Interviewer: The target is an MSMEG_0570 family protein from Actinomycetes: MPEMTFVVRWPDGATQNCYSPSLVMHDHLRAGDDYSVADFCQRCTTALREAAERVRAKYGFACTSAAATIDEITGTAQRFESDARVHIVDMYPPLPATPNSQAAS

The starting nanobody, numbered sequentially along its chain, is: EVQLVESGGGLVQPGGSLTLSCAASGFDFDIHAMAWYRQAPGKKRELVAGIFRKGPPHYMDSVKGRFTISRDNAKNSVYLQMNSLRAEDTAVYYCATDSPDYRSDDLVWGQGTLVTVSS

Co-folded model of the target and the binder:
């Protein structure tokens, strides 16, 4: 599973480059969308915990990089109101073209 | 088609050193985690070391401090420097990466290179 980067713009206009060990972030976020700070944090925490579990299942060790991304995001989010807006600037790489790209339930 | 080709295996004395190489093709190497596994006769294949785009490399406990994984994205290659080799390091060593299908937890494997540590 390829690793990915996603770039977000916080409510004060600052950008942050975020890392995930898995493309699973695409199941939870979409480039070009806006989310409240609270919703963004919940989506990221859920997705990064899933990514870490896939690393553990595949390689047998705890993914410290996924936990570090959660800490970076939640730490930055504390500076803003929960209803302020976060913009997803970019998500790289994009998903490969596939007929089964529906969101997982 | 994803291809992984290991090289550098051979016979080495205990305490010796050996460098394994893995040449990769058929995928975007820069964004894939790379790993070395090994399999001794009659045993299950086990992770030796892994390297991601970000974060420190990971090692199994018995090789930590003796083995170093590294990657060269310009050459689409991953390496395993093995120092202070022991008889229990004797195995076929395999290069591996994630399937291109991100929904799959399957790995793609090379054919392997034999390392024999002769006491």
């Amino acid at each position: 599973m390829p690793e990915m980067t996603f770039v977000v713009r916080w409510p004060d206009g600052a950008t942050q480059n975020c890392y995930s060990p898995s493309l699973v972030m695409h199941d939870h976020l979409r480039a070009g969308d806006d989310y409240s700070v609270a919703d963004f944090c919940q989506r990221c925490t859920t997705a990064l915990r899933e990514a870490a579990e896939r690393v553990r299942a595949k390689y047998g060790f705890a993914c410290t990089s996924a936990a570090a991304t959660i800490d970076e995001i939640t730490g930055t989010a504390q500076r803003f109101e929960s209803d302020a807006r976060v913009h997803i600037v970019d998500m790289y790489p994009p998903l490969p073209a596939t007929p089964n790209s529906q969101a997982a339930s | 088609e994803v291809q992984l080709v290991e090289s550098g295996g051979g016979l080495v004395q205990p305490g010796g050193s050996l460098t394994l190489s893995c040449a990769a093709s058929g995928f975007d190497f820069d964004i894939h985690a790379m790993a070395w596994y090994r399999q001794a006769p009659g045993k299950k294949r086990e992770l030796v070391a892994g390297i991601f785009r970000k974060g420190p490399p990971h090692y199994m406990d018995s090789v930590k401090g003796r083995f170093t994984i590294s990657r060269d994205n310009a050459k689409n290659s991953v390496y395993l420097q093995m120092n202070s080799l022991r008889a229990e390091d004797t195995a076929v060593y395999y290069c591996a990466t994630d399937s291109p299908d991100y929904r799959s937890d399957d790995l793609v494997w090379g054919q392997g290179t034999l390392v024999t540590v002769s006491s």

Designer: Each change in binding reflects how a structure prediction model scores that variant's interface, so structures and outcomes alike are computed, not measured.

Interviewer: What comes of changing the binder's D to Y at position 98 and P to D at position 100?

Designer: That mutant is a better predicted binder and becomes the template. Both positions lie in CDR3. Y98 lies against target M1, K58 and Y59, as the aspartate did, but gives up a salt bridge to K58 and hydrogen bonds to the other two. Position 100 only grazes the target either way. Binder A33 gains a backbone hydrogen bond with target M1, while binder S99 loses one. Neither substitution can take the credit alone.

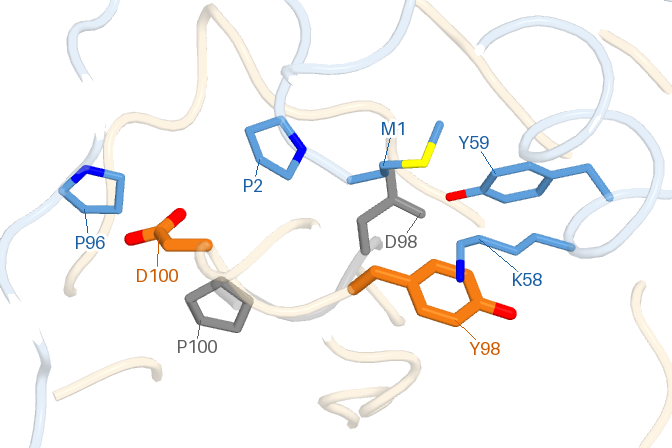
D to Y at position 98 and P to D at position 100, with old side chains gray, new ones orange, and target M1, P2, K58, Y59 and P96 blue. Each close-up shows one of several predicted models, with close polar atoms joined by dashes; only those that persist from model to model count as bonds in the text.

Interviewer: And S to P at position 99?

Designer: It is predicted to be helpful, and the template keeps it. Like the serine, the proline only brushes target P2, but neighboring binder Y98 gains hydrogen bonds to the backbones of target M1 and K58. Proline restricts the backbone, so it may hold CDR3 in a suitable shape.

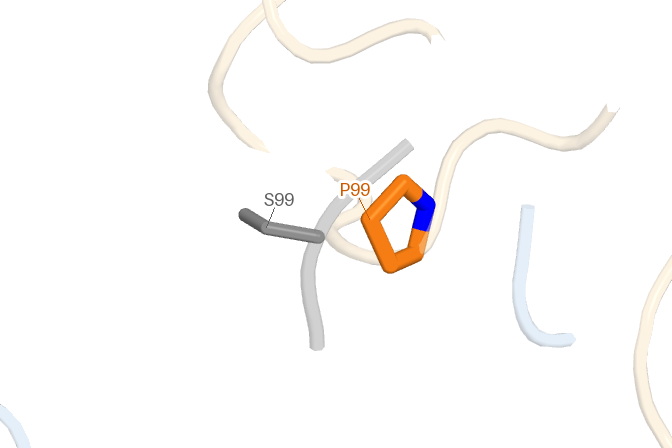
S to P at position 99, with no target residue near enough to draw.

Interviewer: What about I to V at position 31 with Y to D at position 98?

Designer: This mutant is far inferior by the score. In CDR1, the shorter valine keeps the backbone bond with target E3 but no longer reaches target P93. D98 restores the salt bridge with target K58, yet loses the packing against target Y59. The charge pair apparently cannot offset these losses.

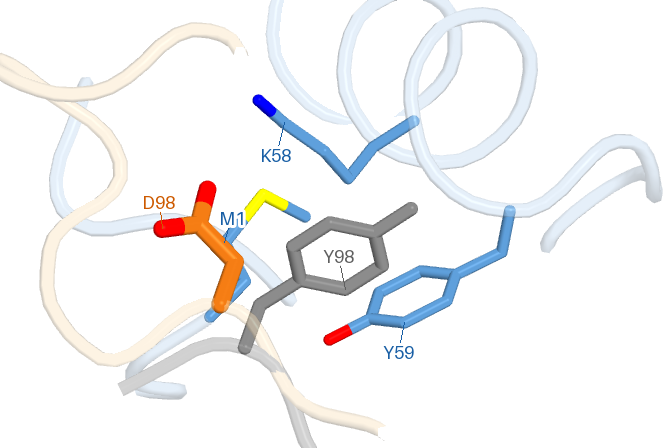
Y to D at position 98, beside target M1, K58 and Y59.

Interviewer: How about D to W at position 100 and D to Y at position 101?

Designer: Together they are predicted to be harmful. W100 reaches Q102 and A103 in the target's tail. Y101 rests on target L23, but lacks the aspartate's hydrogen bonds to target S22 and L23 and its salt bridge with target R54. That polar site probably suits a small carboxylate better than a ring.

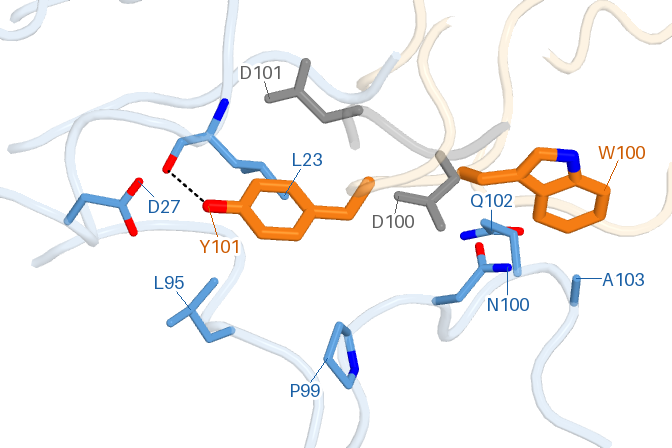
D to W at position 100 and D to Y at position 101, with target residues including L23, Q102 and A103.

Interviewer: In CDR2, what does F to V at position 52 do?

Designer: It gives a poorer predicted binder. The phenylalanine spans target E3, P21, V55, Y59 and F61, whereas valine reaches only F61. Both side chains are hydrophobic, so this largely nonpolar patch seems to need size as well.

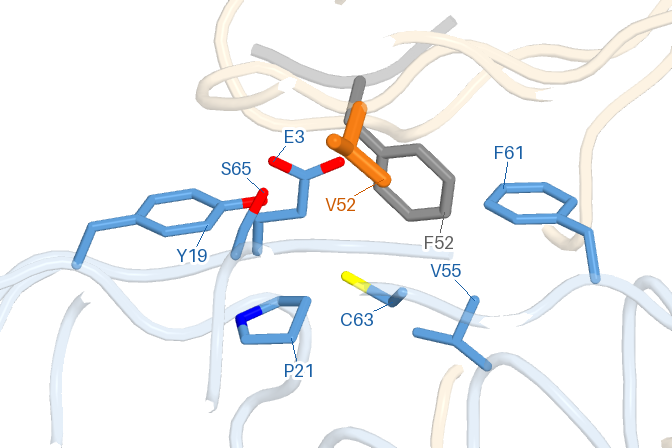
F to V at position 52, with target residues including E3, P21, V55 and F61.

Interviewer: And Y to T at position 98, alone?

Designer: That is predicted to be very harmful. Threonine still touches target M1 and K58, but loses the packing on target Y59 and the hydrogen bond to K58's backbone. Binder A33 also loses its backbone bond with target M1. A short, branched side chain seems unable to fill the ring's place.

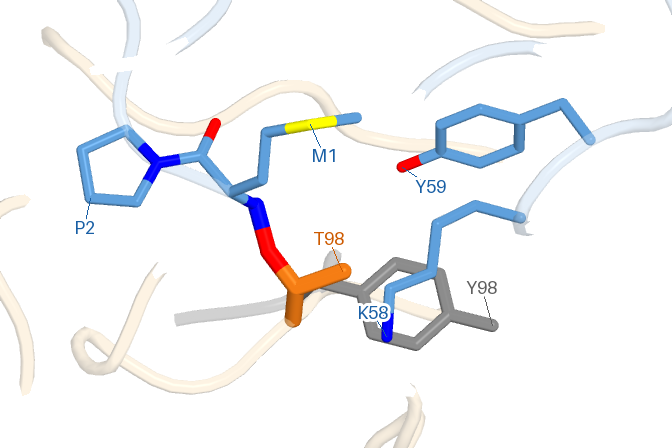
Y to T at position 98, near target M1, P2, K58 and Y59.

Interviewer: What happens with H to W at position 58 and D to Q at position 100?

Designer: The pair is predicted to be harmless, scoring about the same, so the template stays. In CDR2, tryptophan leans on target F61 as histidine did, and binder Q100 remains at the fringe of the interface. Neither side chain appears to offer much that is new.

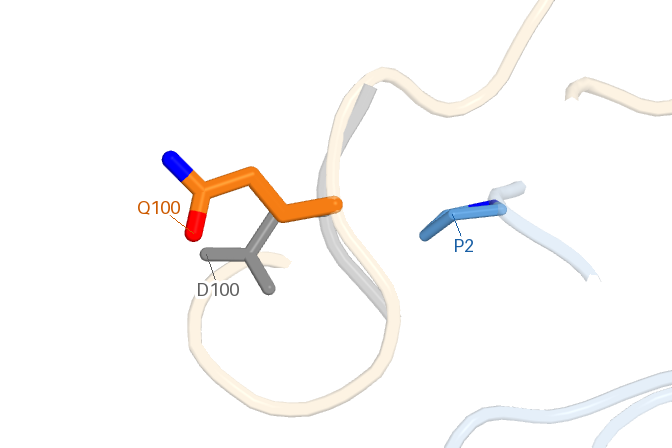
D to Q at position 100, near target P2.

Interviewer: Take K to Y at position 54 with D to L at position 101.

Designer: The result is a far poorer predicted binder. In CDR2, Y54 keeps the lysine's contacts with target Y19 and S65. L101 touches target P2 and P96 but forfeits the polar links to target S22, L23, R54 and K58. That points toward position 101, though the pair doesn't isolate it.

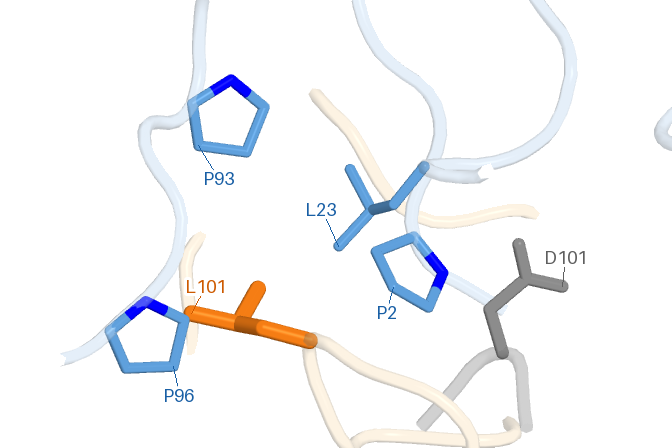
D to L at position 101, with the old binder laid onto the new pose, near target P2, L23, P93 and P96.

Interviewer: What of Y to R at position 98 and Y to M at position 102?

Designer: By the score, that mutant is inferior. R98 loses the contact with target Y59 and brings a positive charge beside target K58, which may be unfavorable. Further along CDR3, M102 touches target L23 and V24, where the tyrosine lay against target R54 and L95. Either change could contribute.

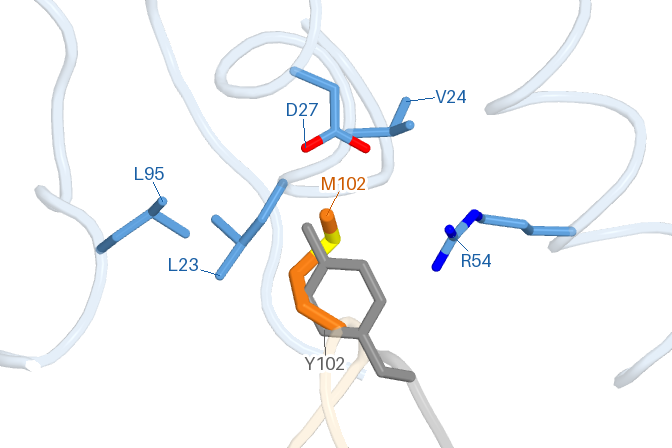
Y to M at position 102, among target L23, V24, D27, R54 and L95.

Interviewer: And Y to S at position 98?

Designer: Serine makes a poorer predicted binder. It hydrogen-bonds with target K58 and Y59, but no longer packs against Y59, and neither does binder F52. Binder A33 and L107 pick up that contact, apparently without making up for the ring. The contacts don't clearly explain why serine costs less than threonine.

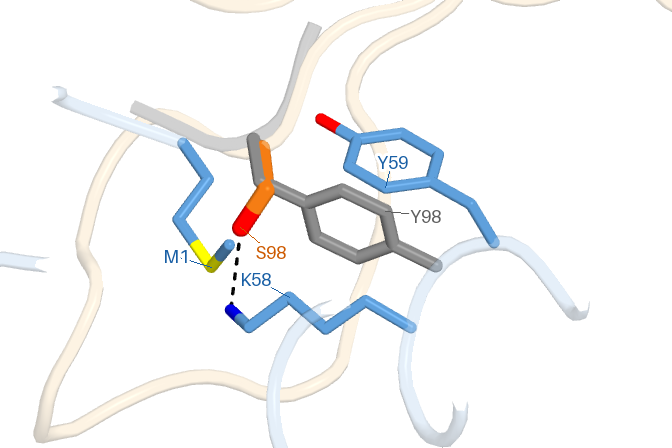
Y to S at position 98, beside target M1, K58 and Y59.

Interviewer: How do H to V at position 32 and P to I at position 99 fare?

Designer: They are predicted to be harmful. In CDR1, histidine covers target M1 and P2, while valine reaches only M1. Isoleucine skims target P2 as proline did, but binder D101 loses its hydrogen bond to target K58. Less coverage of the target's N-terminus or a looser CDR3 could be responsible.

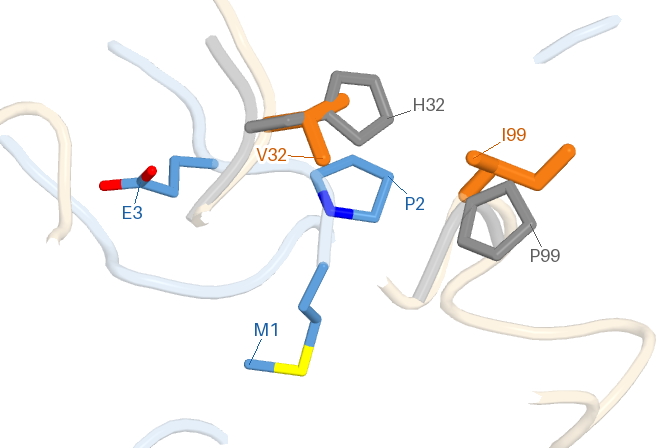
H to V at position 32 and P to I at position 99, by target M1, P2 and E3.

Interviewer: What about R to Y at position 53 with Y to K at position 98?

Designer: That mutant is far inferior by the score. In the template, R53 of CDR2 makes a backbone hydrogen bond to target E3, and Y98 sits against target M1, K58 and Y59. The mutant cannot be placed reliably on the target, so there are no new contacts to interpret.

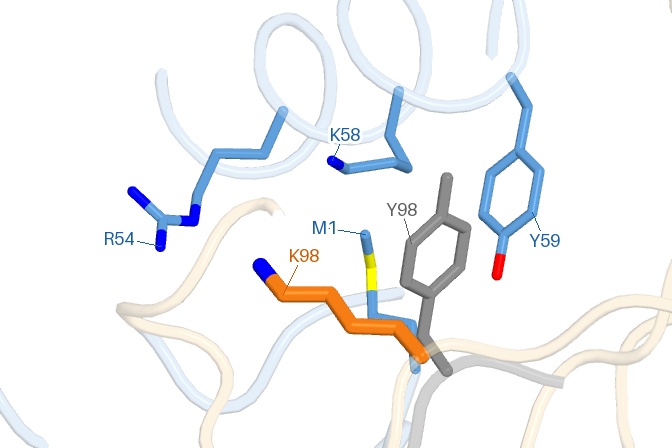
Y to K at position 98, with target M1, R54, K58 and Y59.

Interviewer: And R to I at position 53 with D to P at position 100?

Designer: This combination is a poorer predicted binder. I53 keeps the backbone bond to target E3 and adds packing against target E3 and Y19. P100 hardly meets the target, but its neighbor D101 loses contact with target P2 and the hydrogen bond to target S22. A proline here may bend CDR3 unfavorably.

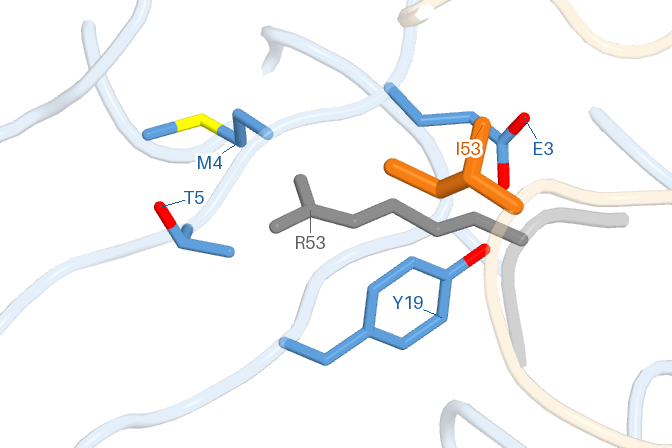
R to I at position 53, near target E3, M4, T5 and Y19.

Interviewer: In CDR1, what follows from D to S at position 30 and H to Y at position 32?

Designer: The mutant is superior by the score and becomes the template. Position 30 has no lasting target contact before or after, and Y32 covers target M1 and P2 just as histidine did. The larger ring might fit more snugly, but the contacts don't explain the gain.

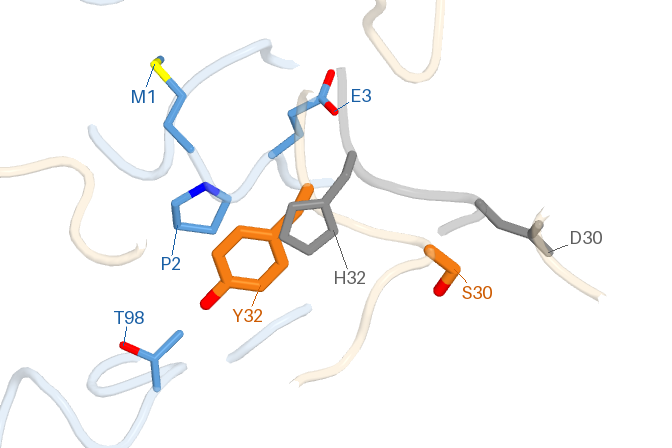
D to S at position 30 and H to Y at position 32, with target M1, P2, E3 and T98.

Interviewer: How about P to N at position 99 and D to Y at position 101?

Designer: Those substitutions are predicted to be harmful. N99 makes no stable contact and lacks proline's rigidity. Y101 lies against target L23, P93 and P96 and bonds to the backbone of target P94, abandoning target S22, R54 and K58. Binder D100 takes over the salt bridge with target R54, which apparently isn't enough.

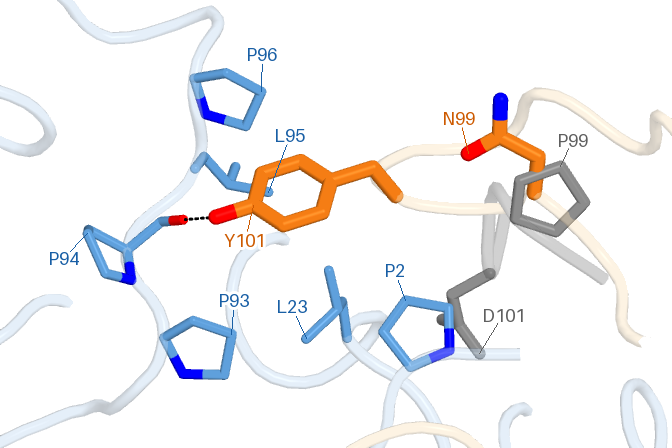
P to N at position 99 and D to Y at position 101, with the old binder laid onto the new pose, near target L23, P93, P94 and P96.

Interviewer: What happens with A to F at position 33 and R to I at position 53?

Designer: They make a better predicted binder, and both enter the template. In CDR1, F33 keeps alanine's backbone bonds to target M1 and E3 and adds a ring against target Y59 and F61. Binder F52 trades target Y59 for C63, while I53 makes the same contacts as the arginine it replaces. The added aromatic packing is a plausible cause, but F33 is never added alone.

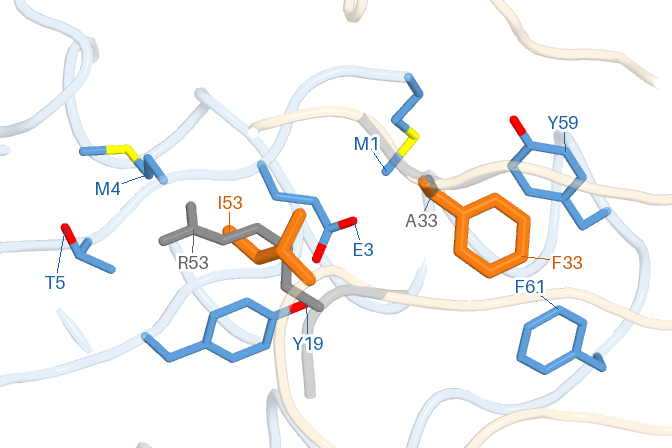
A to F at position 33 and R to I at position 53, with target residues including E3, Y19, Y59 and F61.

Interviewer: And F to A at position 33 with Y to D at position 98?

Designer: That pair is predicted to be very harmful. The backbone bonds with target M1 survive, and D98 forms a salt bridge with target K58. However, neither position now packs against target Y59, and position 33 also loses target F61. Again, a charge pair seems a weak replacement for ring packing.

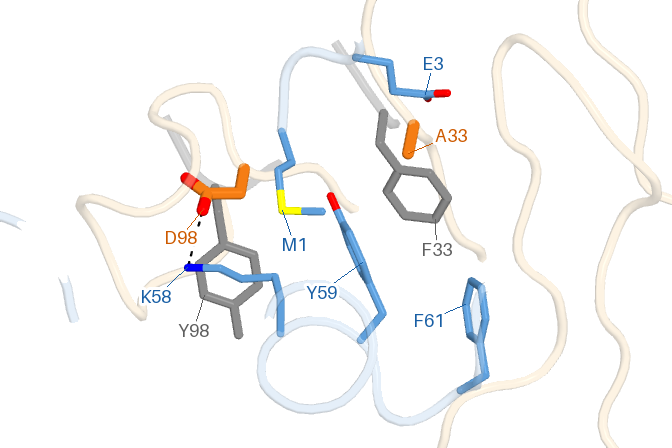
F to A at position 33 and Y to D at position 98, beside target M1, E3, K58, Y59 and F61.

Interviewer: What about Y to K at position 98 and D to E at position 100?

Designer: The mutant is inferior by the score. K98 still touches target M1 and K58, but loses target Y59 and the bond to K58's backbone. E100 lacks the aspartate's backbone hydrogen bond to target K58. Lysine probably mimics only part of tyrosine's packing, and adds a like charge beside the target's lysine.

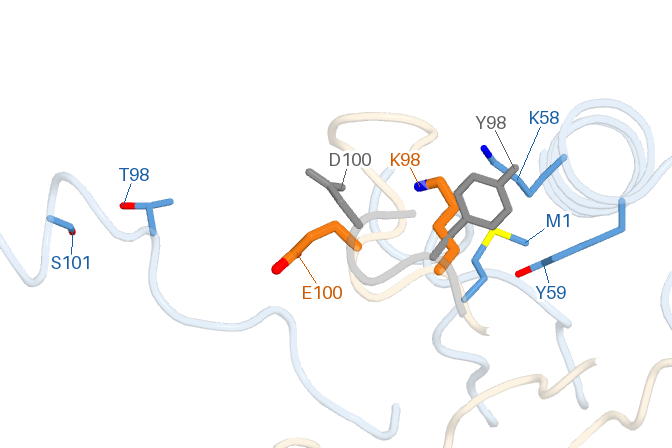
Y to K at position 98 and D to E at position 100, with target M1, K58, Y59, T98 and S101.

Interviewer: Which design is best overall?

Designer: The template carrying S30, Y32, F33, I53, Y98, P99 and D100. It is far superior to the start by the score, and its interface is predicted with confidence. Its sequence is: EVQLVESGGGLVQPGGSLTLSCAASGFDFSIYFMAWYRQAPGKKRELVAGIFIKGPPHYMDSVKGRFTISRDNAKNSVYLQMNSLRAEDTAVYYCATYPDDYRSDDLVWGQGTLVTVSS

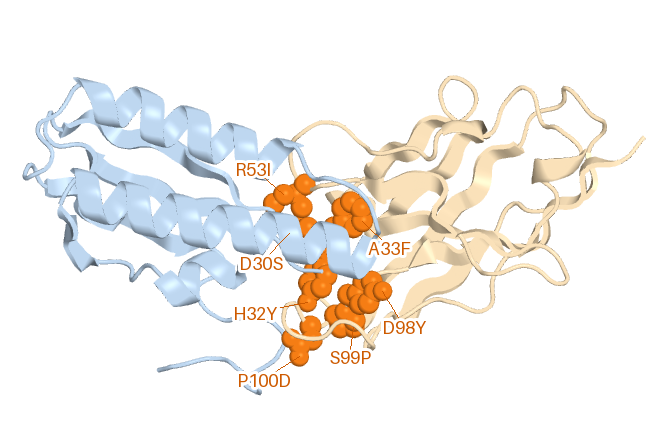
The whole final complex, with the target pale blue, the binder pale orange and side chains that differ from the start as orange spheres.

Interviewer: So what does this target want from a binder?

Designer: The predictions favor aromatic side chains around target Y59 and F61, supplied by binder F33, F52 and Y98. Single substitutions support F52 and Y98, while the evidence for F33 comes from pairs. The target's N-terminal stretch, M1 to E3, is held by backbone hydrogen bonds involving binder positions 31, 33, 53 and 98, and covered by a ring at 32. In CDR3, the predictions favor proline at 99, probably for loop shape, and aspartate at 101, facing target S22, L23 and R54.

They disfavor shrinking binder F52 or replacing Y98 with a small or charged residue, even one that gains a salt bridge. Bulky, uncharged replacements for D101 also look best avoided, although each comes with a second substitution.